# Editing a minibinder against a bacterial winged helix-turn-helix regulator

The target is a bacterial winged helix-turn-helix transcriptional regulator, or one domain of it, and the binder is an 80-residue helical miniprotein.

Target sequence: MNNQIALSHDLLEFVKSIASETRMSILLLFLDGQERTVSQITEAINLRQPTTSEHLAVMKRSGVLTSEKRGKEVYYRPNRLRIAQQLEYLSSLLKQCCAE

Starting binder sequence: DVKEWLKETLRNVIKFILSIDPDAEEEAKLLIKAIVNASAFVLQEKGYSLKEIKEFLKELLEEAEEVKEELKEKYKKKKQ

Co-folded model of the target and the binder:
Amino acid sequence: MNNQIALSHDLLEFVKSIASETRMSILLLFLDGQERTVSQITEAINLRQPTTSEHLAVMKRSGVLTSEKRGKEVYYRPNRLRIAQQLEYLSSLLKQCCAE
Amino acid sequence: DVKEWLKETLRNVIKFILSIDPDAEEEAKLLIKAIVNASAFVLQEKGYSLKEIKEFLKELLEEAEEVKEELKEKYKKKKQ
């Protein structure tokens, strides 16, 4: 039984991934439901592609985004189930810590 | 109810941060925005329309700013 009230490594990585102005802008692109390539994301947020790729790597490592290769292109999309799971975990921890 | 759950989560995040450091306004603002934005995808997973999501996010952000200011004053007084 895990009774500890501490941020796990996974939860901490998740929080750090979404607590960035640039990565929030990237994430919000996906609210329309469309998957996007690195080039499409780069164009939408007005960054250089190497910088975009670095942000996407952070977001993929944290589980906020997933990717799939389709032919010669890699498409990114939000991992909505994982996002919900991490926020639920955070909510549970804070409920134990901050009851009232 | 997922909307109430998200409001409670955000309130508790703000409480947690400001109880530790009531002067951590920029950190609180950043995390509020991050959780509000992530909440959109939770609602989308639950089947809410884009219009419903945008309306709730606006409500959530406004409520969070009010809670942040209230708790900032509360915890500053306790530190004195």

The site is mostly helical and largely nonpolar. Binder helix 1 lies along the target stretch from Leu87 to Cys98. Binder helix 2 runs from target Ile18, Ala19 and Glu21, past Met24, Leu28 and Leu31, to Arg80 and Ala84.

Every structure and outcome here comes from computation, and no binding has been measured. Each mutant is built on and compared with the template, the best design up to that point. Edits always refer to binder positions.

## 1. W5E and V13G

The W5E/V13G mutant is predicted to be strongly deleterious. Binder Trp5 rests against target Leu87, Glu88 and Ser91, whereas glutamate makes no lasting contact, and Gly13 only grazes the target Leu94 that valine covers. Replacing a broad aromatic ring with an acid near target Glu88 is the likelier cause, although the edits are not separated. The starting design remains the template.

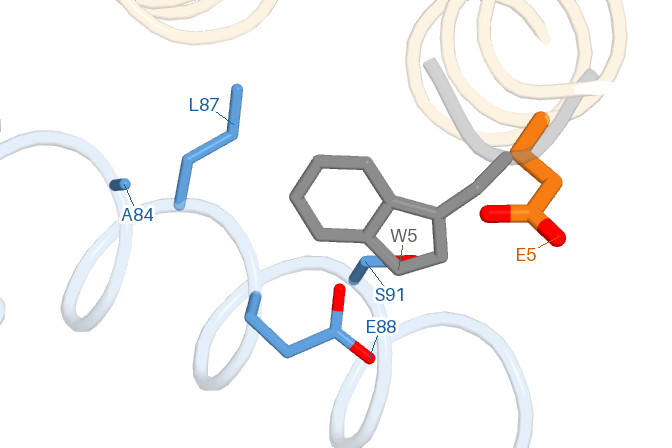
W5E beside target Leu87, Glu88 and Ser91, with the old side chain in gray, the new one in orange and target residues in blue. Here and below, any dashes link polar atoms that lie close in one sampled model; the text goes by what most predictions agree on, which may be fewer bonds.

## 2. E8V, K15H, N37S and E45S

Together, E8V, K15H, N37S and E45S are predicted to be neutral. Binder positions 8 and 15 have little contact to lose. Ser37 keeps the asparagine's contact with target Leu28, while Ser45 largely gives up the glutamate's contact with target Arg80. New packing by binder Ala40 on target Leu31 and binder Phe41 on target Leu28 may offset the small losses. None of the edits is kept.

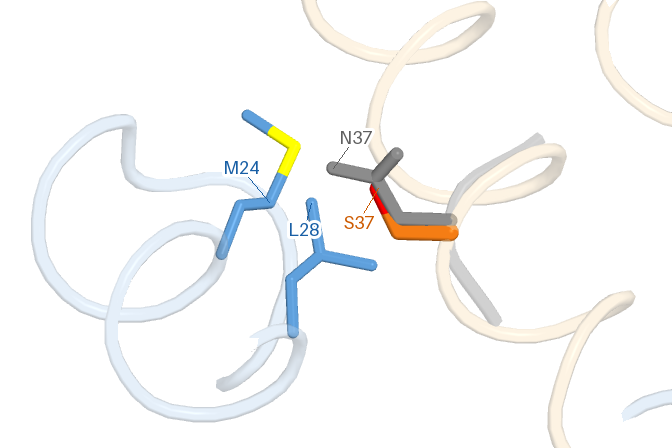
N37S with target Met24 and Leu28.

## 3. F16L, A34V, N37Y and F41H

Combining F16L, A34V, N37Y and F41H gives a mutant that underperforms badly in silico. No reliable bound arrangement emerges, so only the old contacts can be read. Binder Phe41 occupies a pocket formed by target Leu27, Phe30, Leu31, Pro78, Arg80 and Ile83. A smaller, more polar histidine probably suits this mostly hydrophobic pocket poorly, but the other edits also alter interface residues and may contribute. The template stands.

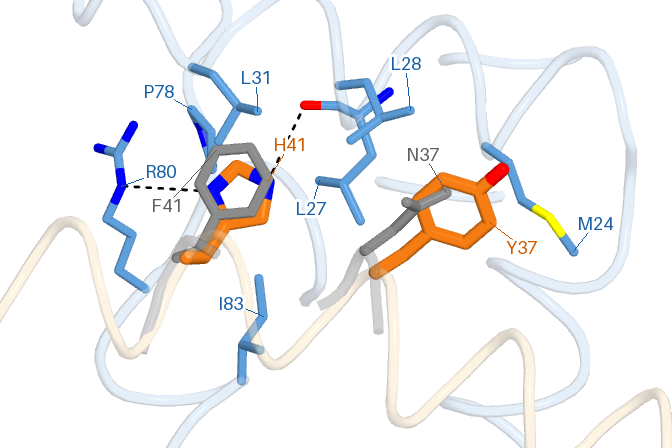
F41H and N37Y among target Met24, Leu27, Leu28, Leu31, Pro78, Arg80 and Ile83.

## 4. V13I and L50K

The calculation strongly disfavors V13I with L50K. The mutant cannot be placed on the target with confidence. In the template, binder Val13 touches target Leu94, and binder Leu50, on helix 3, touches target Leu31. Isoleucine may crowd the first contact, or lysine may bring an unwelcome charge to the second. Both edits are discarded.

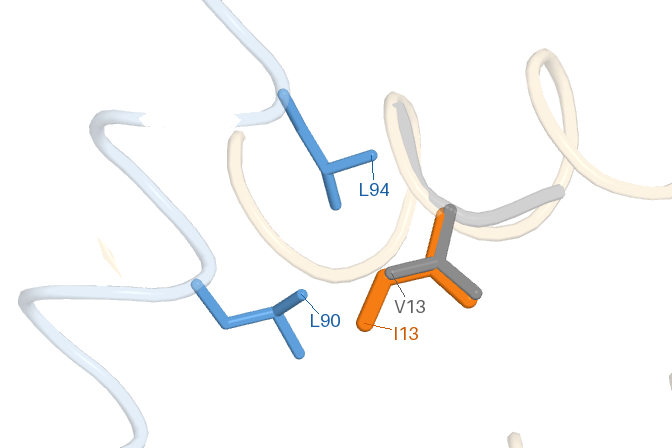
V13I near target Leu90 and Leu94.

## 5. N12H and K33M

N12H with K33M is expected to reduce affinity. Binder His12 keeps the contact with target Leu94 and also reaches Lys95. Binder Met33 still lies against target Met24 but cannot reproduce the lysine's salt bridge to target Glu21. The lost charge pair plausibly outweighs the added packing, and the template is unchanged.

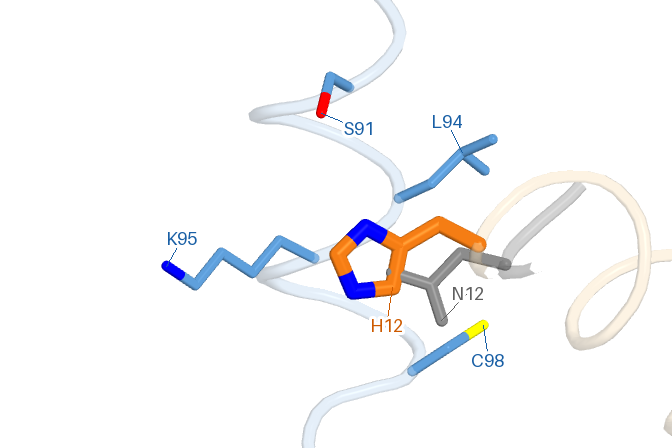
N12H with target Ser91, Leu94, Lys95 and Cys98.

## 6. K15Q and N37Y

The K15Q/N37Y mutant performs about as well as the template in silico. Binder Lys15 only brushes target Cys98, while glutamine forms a hydrogen bond to the backbone of target Glu100. Binder Tyr37 covers target Met24 as well as Leu28, but binder Ala34 loses target Ala19. Position 37 appears to have room for a ring, which makes N37Y an unlikely sole cause of the result for mutant 3. Neither edit is adopted.

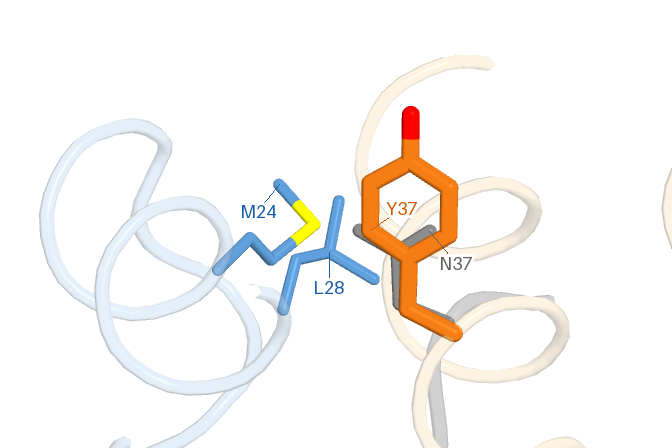
N37Y against target Met24 and Leu28.

## 7. N12D and K33L

A large loss of affinity is predicted for N12D with K33L. Binder Asp12 retains target Leu94 and Leu33 retains target Met24, but the salt bridge to target Glu21 disappears, as in mutant 5. The steeper decline may reflect a carboxylate placed against nonpolar Leu94. Because both mutants change both positions, the cost of losing the bridge is not isolated. The template is retained.

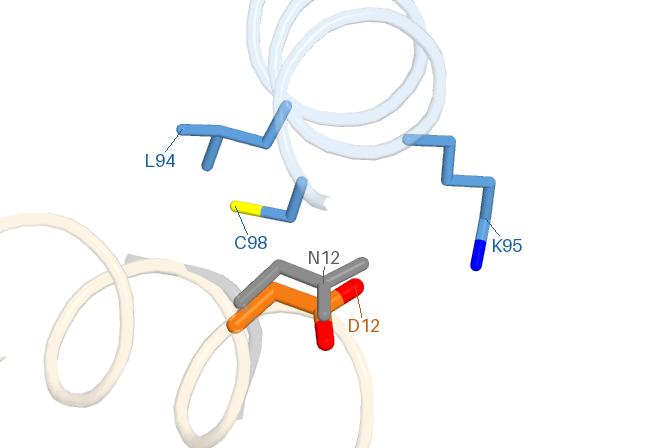
N12D beside target Leu94, Lys95 and Cys98.

## 8. L30M and F41Q

L30M and F41Q together are strongly disfavored by the calculation, which finds no trustworthy binding geometry. Binder Leu30 normally meets target Ala19 and Glu21, and methionine is a conservative replacement. Glutamine at 41 is more drastic, offering a flexible polar amide to the pocket between target Leu27 and Ile83. As with mutant 3, loss of the phenyl ring is the leading suspect. The edits are dropped.

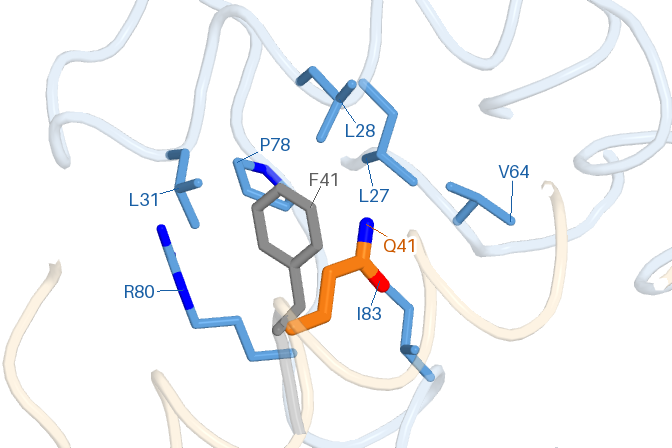
F41Q, overlaid on the template's pose, with target Leu27, Leu31, Pro78, Arg80 and Ile83.

## 9. F16M and V42A

The F16M/V42A pair is predicted to be beneficial. Binder Met16 keeps target Leu94 but gives up the phenylalanine's contacts with Cys97 and Cys98, and binder Ala42 still sits on target Ala84. Elsewhere, binder Thr9 gains target Leu90, and binder Asn37 forms a hydrogen bond to the backbone of target Met24. Less bulky nonpolar side chains may let both helices seat better, though neither edit can be credited alone. This mutant becomes the template.

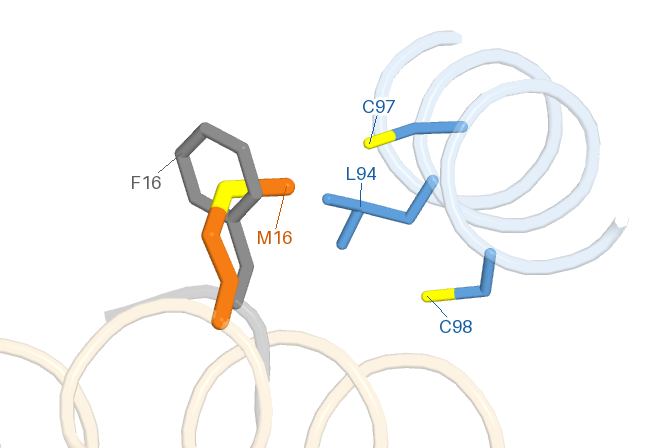
F16M with target Leu94, Cys97 and Cys98.

## 10. E8Q and M16Q

With E8Q and M16Q, affinity is expected to fall sharply. In the new template, binder Glu8 forms a salt bridge with target Lys95, and uncharged glutamine loses this contact altogether. Binder Gln16 touches target Cys98 instead of Leu94. Glutamine is close to methionine in length, so its polarity may be the difficulty, possibly compounded by the missing bridge. Mutant 9 remains the template.

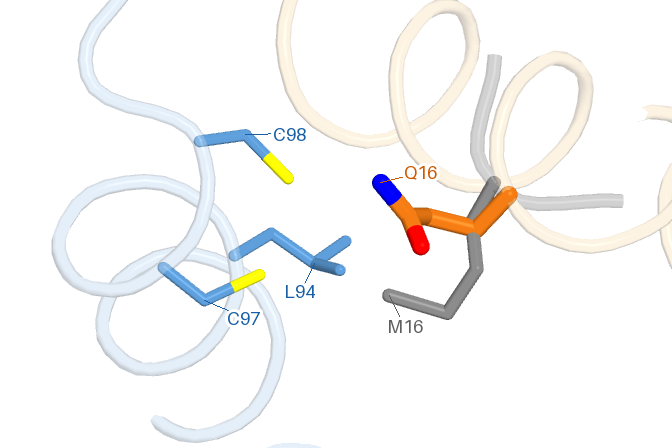
M16Q near target Leu94, Cys97 and Cys98.

## 11. D21N and N37T

The D21N/N37T mutant outperforms the template in silico. Binder position 21 lies in a loop and makes no persistent target contact with either side chain. Binder Thr37 gives up the hydrogen bond to the target Met24 backbone but adds Leu27 to its packing against Met24 and Leu28. Threonine's methyl group plausibly suits this nonpolar patch, although an indirect effect of D21N cannot be excluded. Both edits are carried forward.

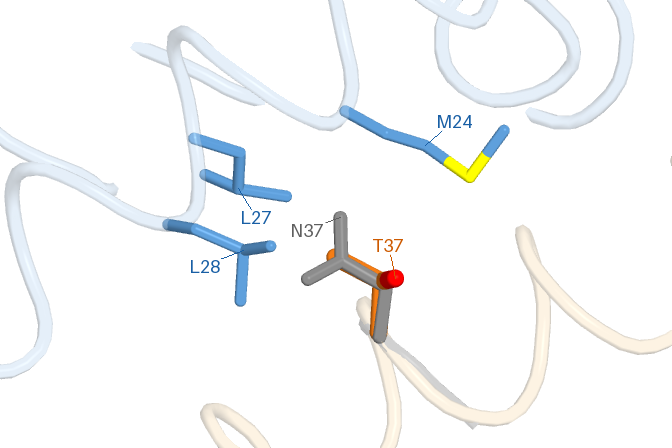
N37T against target Met24, Leu27 and Leu28.

## 12. K15R and A42D

K15R with A42D is predicted to be highly deleterious. Binder Arg15 loses only a marginal contact with target Cys98. Binder Asp42 still faces target Ala84, whose methyl group offers nothing to compensate a charge, and this mismatch is the more probable cause. Helix 1 is also affected: binder Glu8 loses its salt bridge to target Lys95, and binder Asn12 loses target Cys98. The template is still mutant 11.

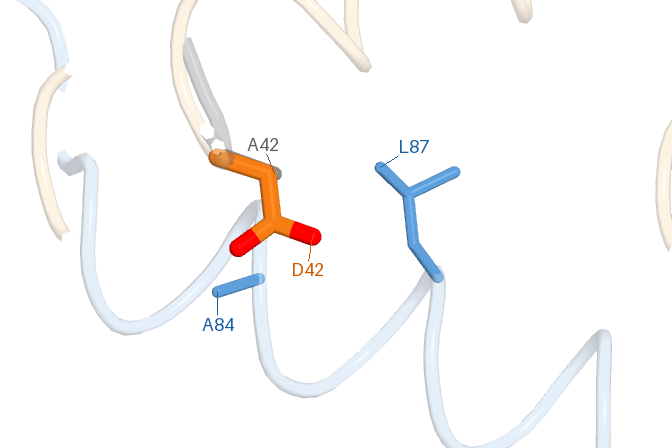
A42D beside target Ala84 and Leu87.

## 13. L30I and E45Y

The calculation shows no clear preference between the L30I/E45Y mutant and the template. Binder Ile30 keeps target Ala19 but no longer reaches Glu21. Binder Tyr45 lies against target Arg80 and Leu81, as the glutamate does, which suggests that this position need not be acidic despite the neighboring arginine. The pair is not kept.

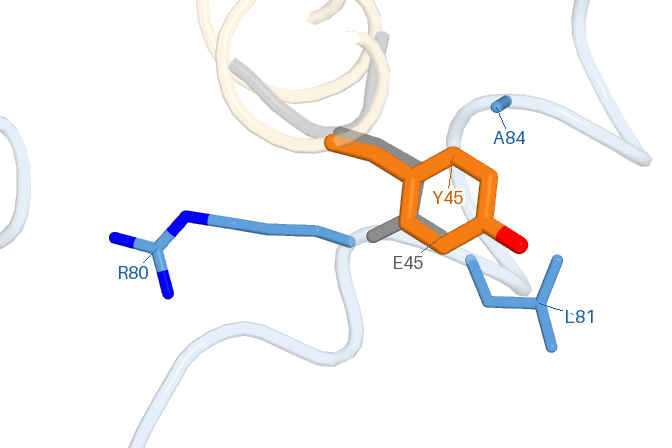
E45Y with target Arg80, Leu81 and Ala84.

## 14. V13G, L31F, E45Y and V67A

The combination of V13G, L31F, E45Y and V67A is expected to enhance affinity. Binder Tyr45 again covers target Arg80 and Leu81. Binder Gly13 and Phe31 both only skim target Leu94, and binder position 67 stays off the interface. Binder Lys15 and Met16 gain packing on target Cys98, while binder Glu8, Leu30 and Ala34 lose packing on target Lys95, Glu21 and Ala19, respectively.

These contacts do not clearly explain the gain, though the larger Phe31 might use space vacated by Val13. Glycine at 13 is tolerated in this setting, which strengthens the suspicion of W5E in mutant 1. All four edits enter the template.

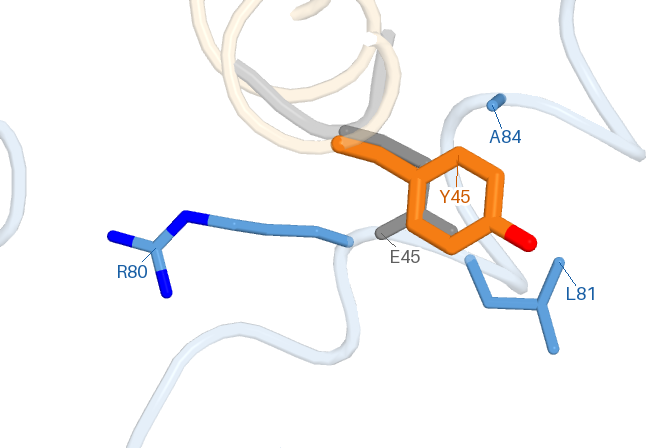
E45Y alongside target Arg80, Leu81 and Ala84.

## 15. N12I and A34Q

The N12I/A34Q mutant underperforms in silico. Binder Ile12 adds target Lys95 to its contacts with Leu94 and Cys98. Binder Gln34 keeps target Ile18, reaches Ala19 and forms a hydrogen bond to the backbone of Val15. However, binder Thr9 loses target Leu90 and binder Lys15 loses target Cys98, so the larger side chains may be displacing helix 1. Mutant 14 stays as the template.

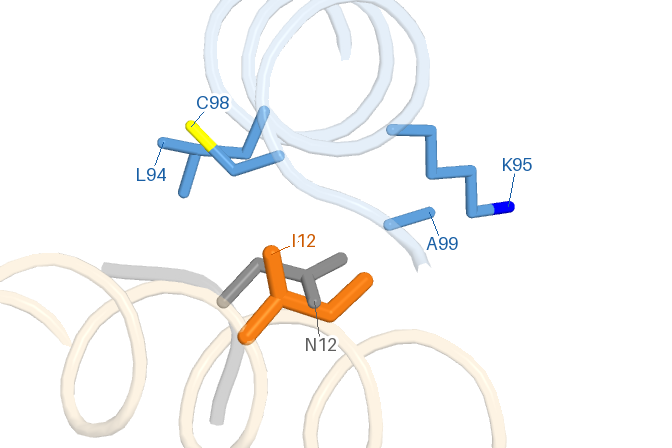
N12I with target Leu94, Lys95, Cys98 and Ala99.

## 16. L30I and L57M

L30I paired with L57M leaves predicted affinity essentially unchanged. Binder Ile30 meets target Ala19 just as leucine does. Binder Met57 comes only faintly into contact with target Leu28 and Leu31, which Leu57 does not reach, and binder Leu50 gains packing on target Leu31. These conservative exchanges at the rim appear to matter little, and neither is carried forward.

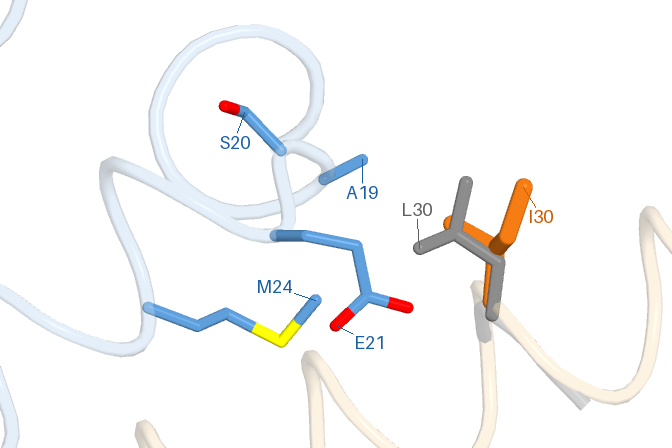
L30I near target Ala19, Ser20, Glu21 and Met24.

## 17. F41Y and L50M

F41Y with L50M is predicted to reduce affinity substantially. Binder Tyr41 keeps the phenylalanine's pocket contacts and adds hydrogen bonds to the backbone of target Leu27 and Leu31. Binder Met50 packs against target Leu31, which Leu50 only grazes. The contacts alone therefore do not explain the decline. Burying a hydroxyl may cost more than its hydrogen bonds return, but L50M could also be responsible. The template is unchanged.

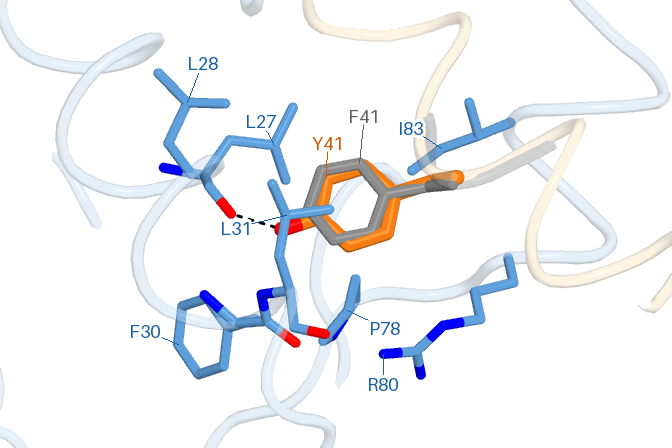
F41Y among target Leu27, Phe30, Leu31, Pro78, Arg80 and Ile83.

## Final design and preferences of the site

Mutant 14 is the best design overall. It carries V13G, F16M, D21N, L31F, N37T, V42A, E45Y and V67A, has a confidently modelled interface, and far outperforms the starting design in silico.

Final binder sequence: DVKEWLKETLRNGIKMILSINPDAEEEAKLFIKAIVTASAFALQYKGYSLKEIKEFLKELLEEAEEAKEELKEKYKKKKQ

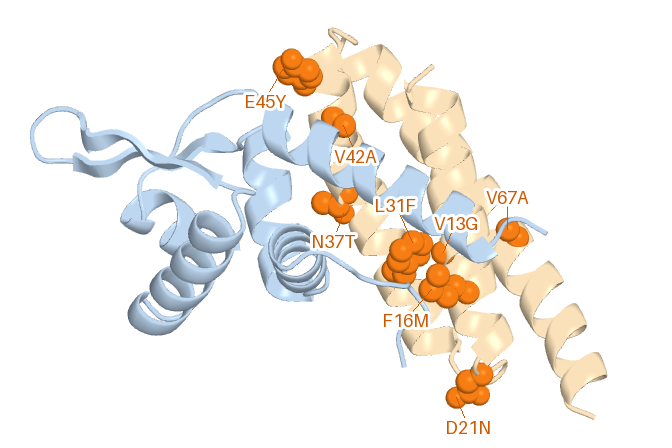
The final complex, with the target in pale blue, the binder in pale orange and side chains that differ from the start as orange spheres.

Since the edits always come in groups, the preferences at individual positions are inferences. On helix 1, the predictions favor a large aromatic side chain, Trp5, against target Leu87, Glu88 and Ser91, with binder Thr9 hydrogen-bonded to Ser91. Over target Leu94 and Cys98, they favor the compact, neutral Asn12 and the flexible, nonpolar Met16.

On helix 2, they favor phenylalanine at 41 in the pocket around target Leu27, Leu31 and Ile83, and lysine at 33 to pair with target Glu21. Small binder residues suit the surfaces nearby: Ala34 on target Ile18, Thr37 on target Met24, Leu27 and Leu28, and Ala42 on target Ala84. Binder Gln44 supplies hydrogen bonds to target Arg80 and the Leu31 backbone, while positions 30 and 45 tolerate some variation.

The calculation disfavors mutants that put an acid at binder position 5, 12 or 42, place a polar group at 16 or 41, remove the charge at 33, or replace Leu50. It favors well-fitted nonpolar packing, and additional contacts or hydrogen bonds do not by themselves raise predicted affinity.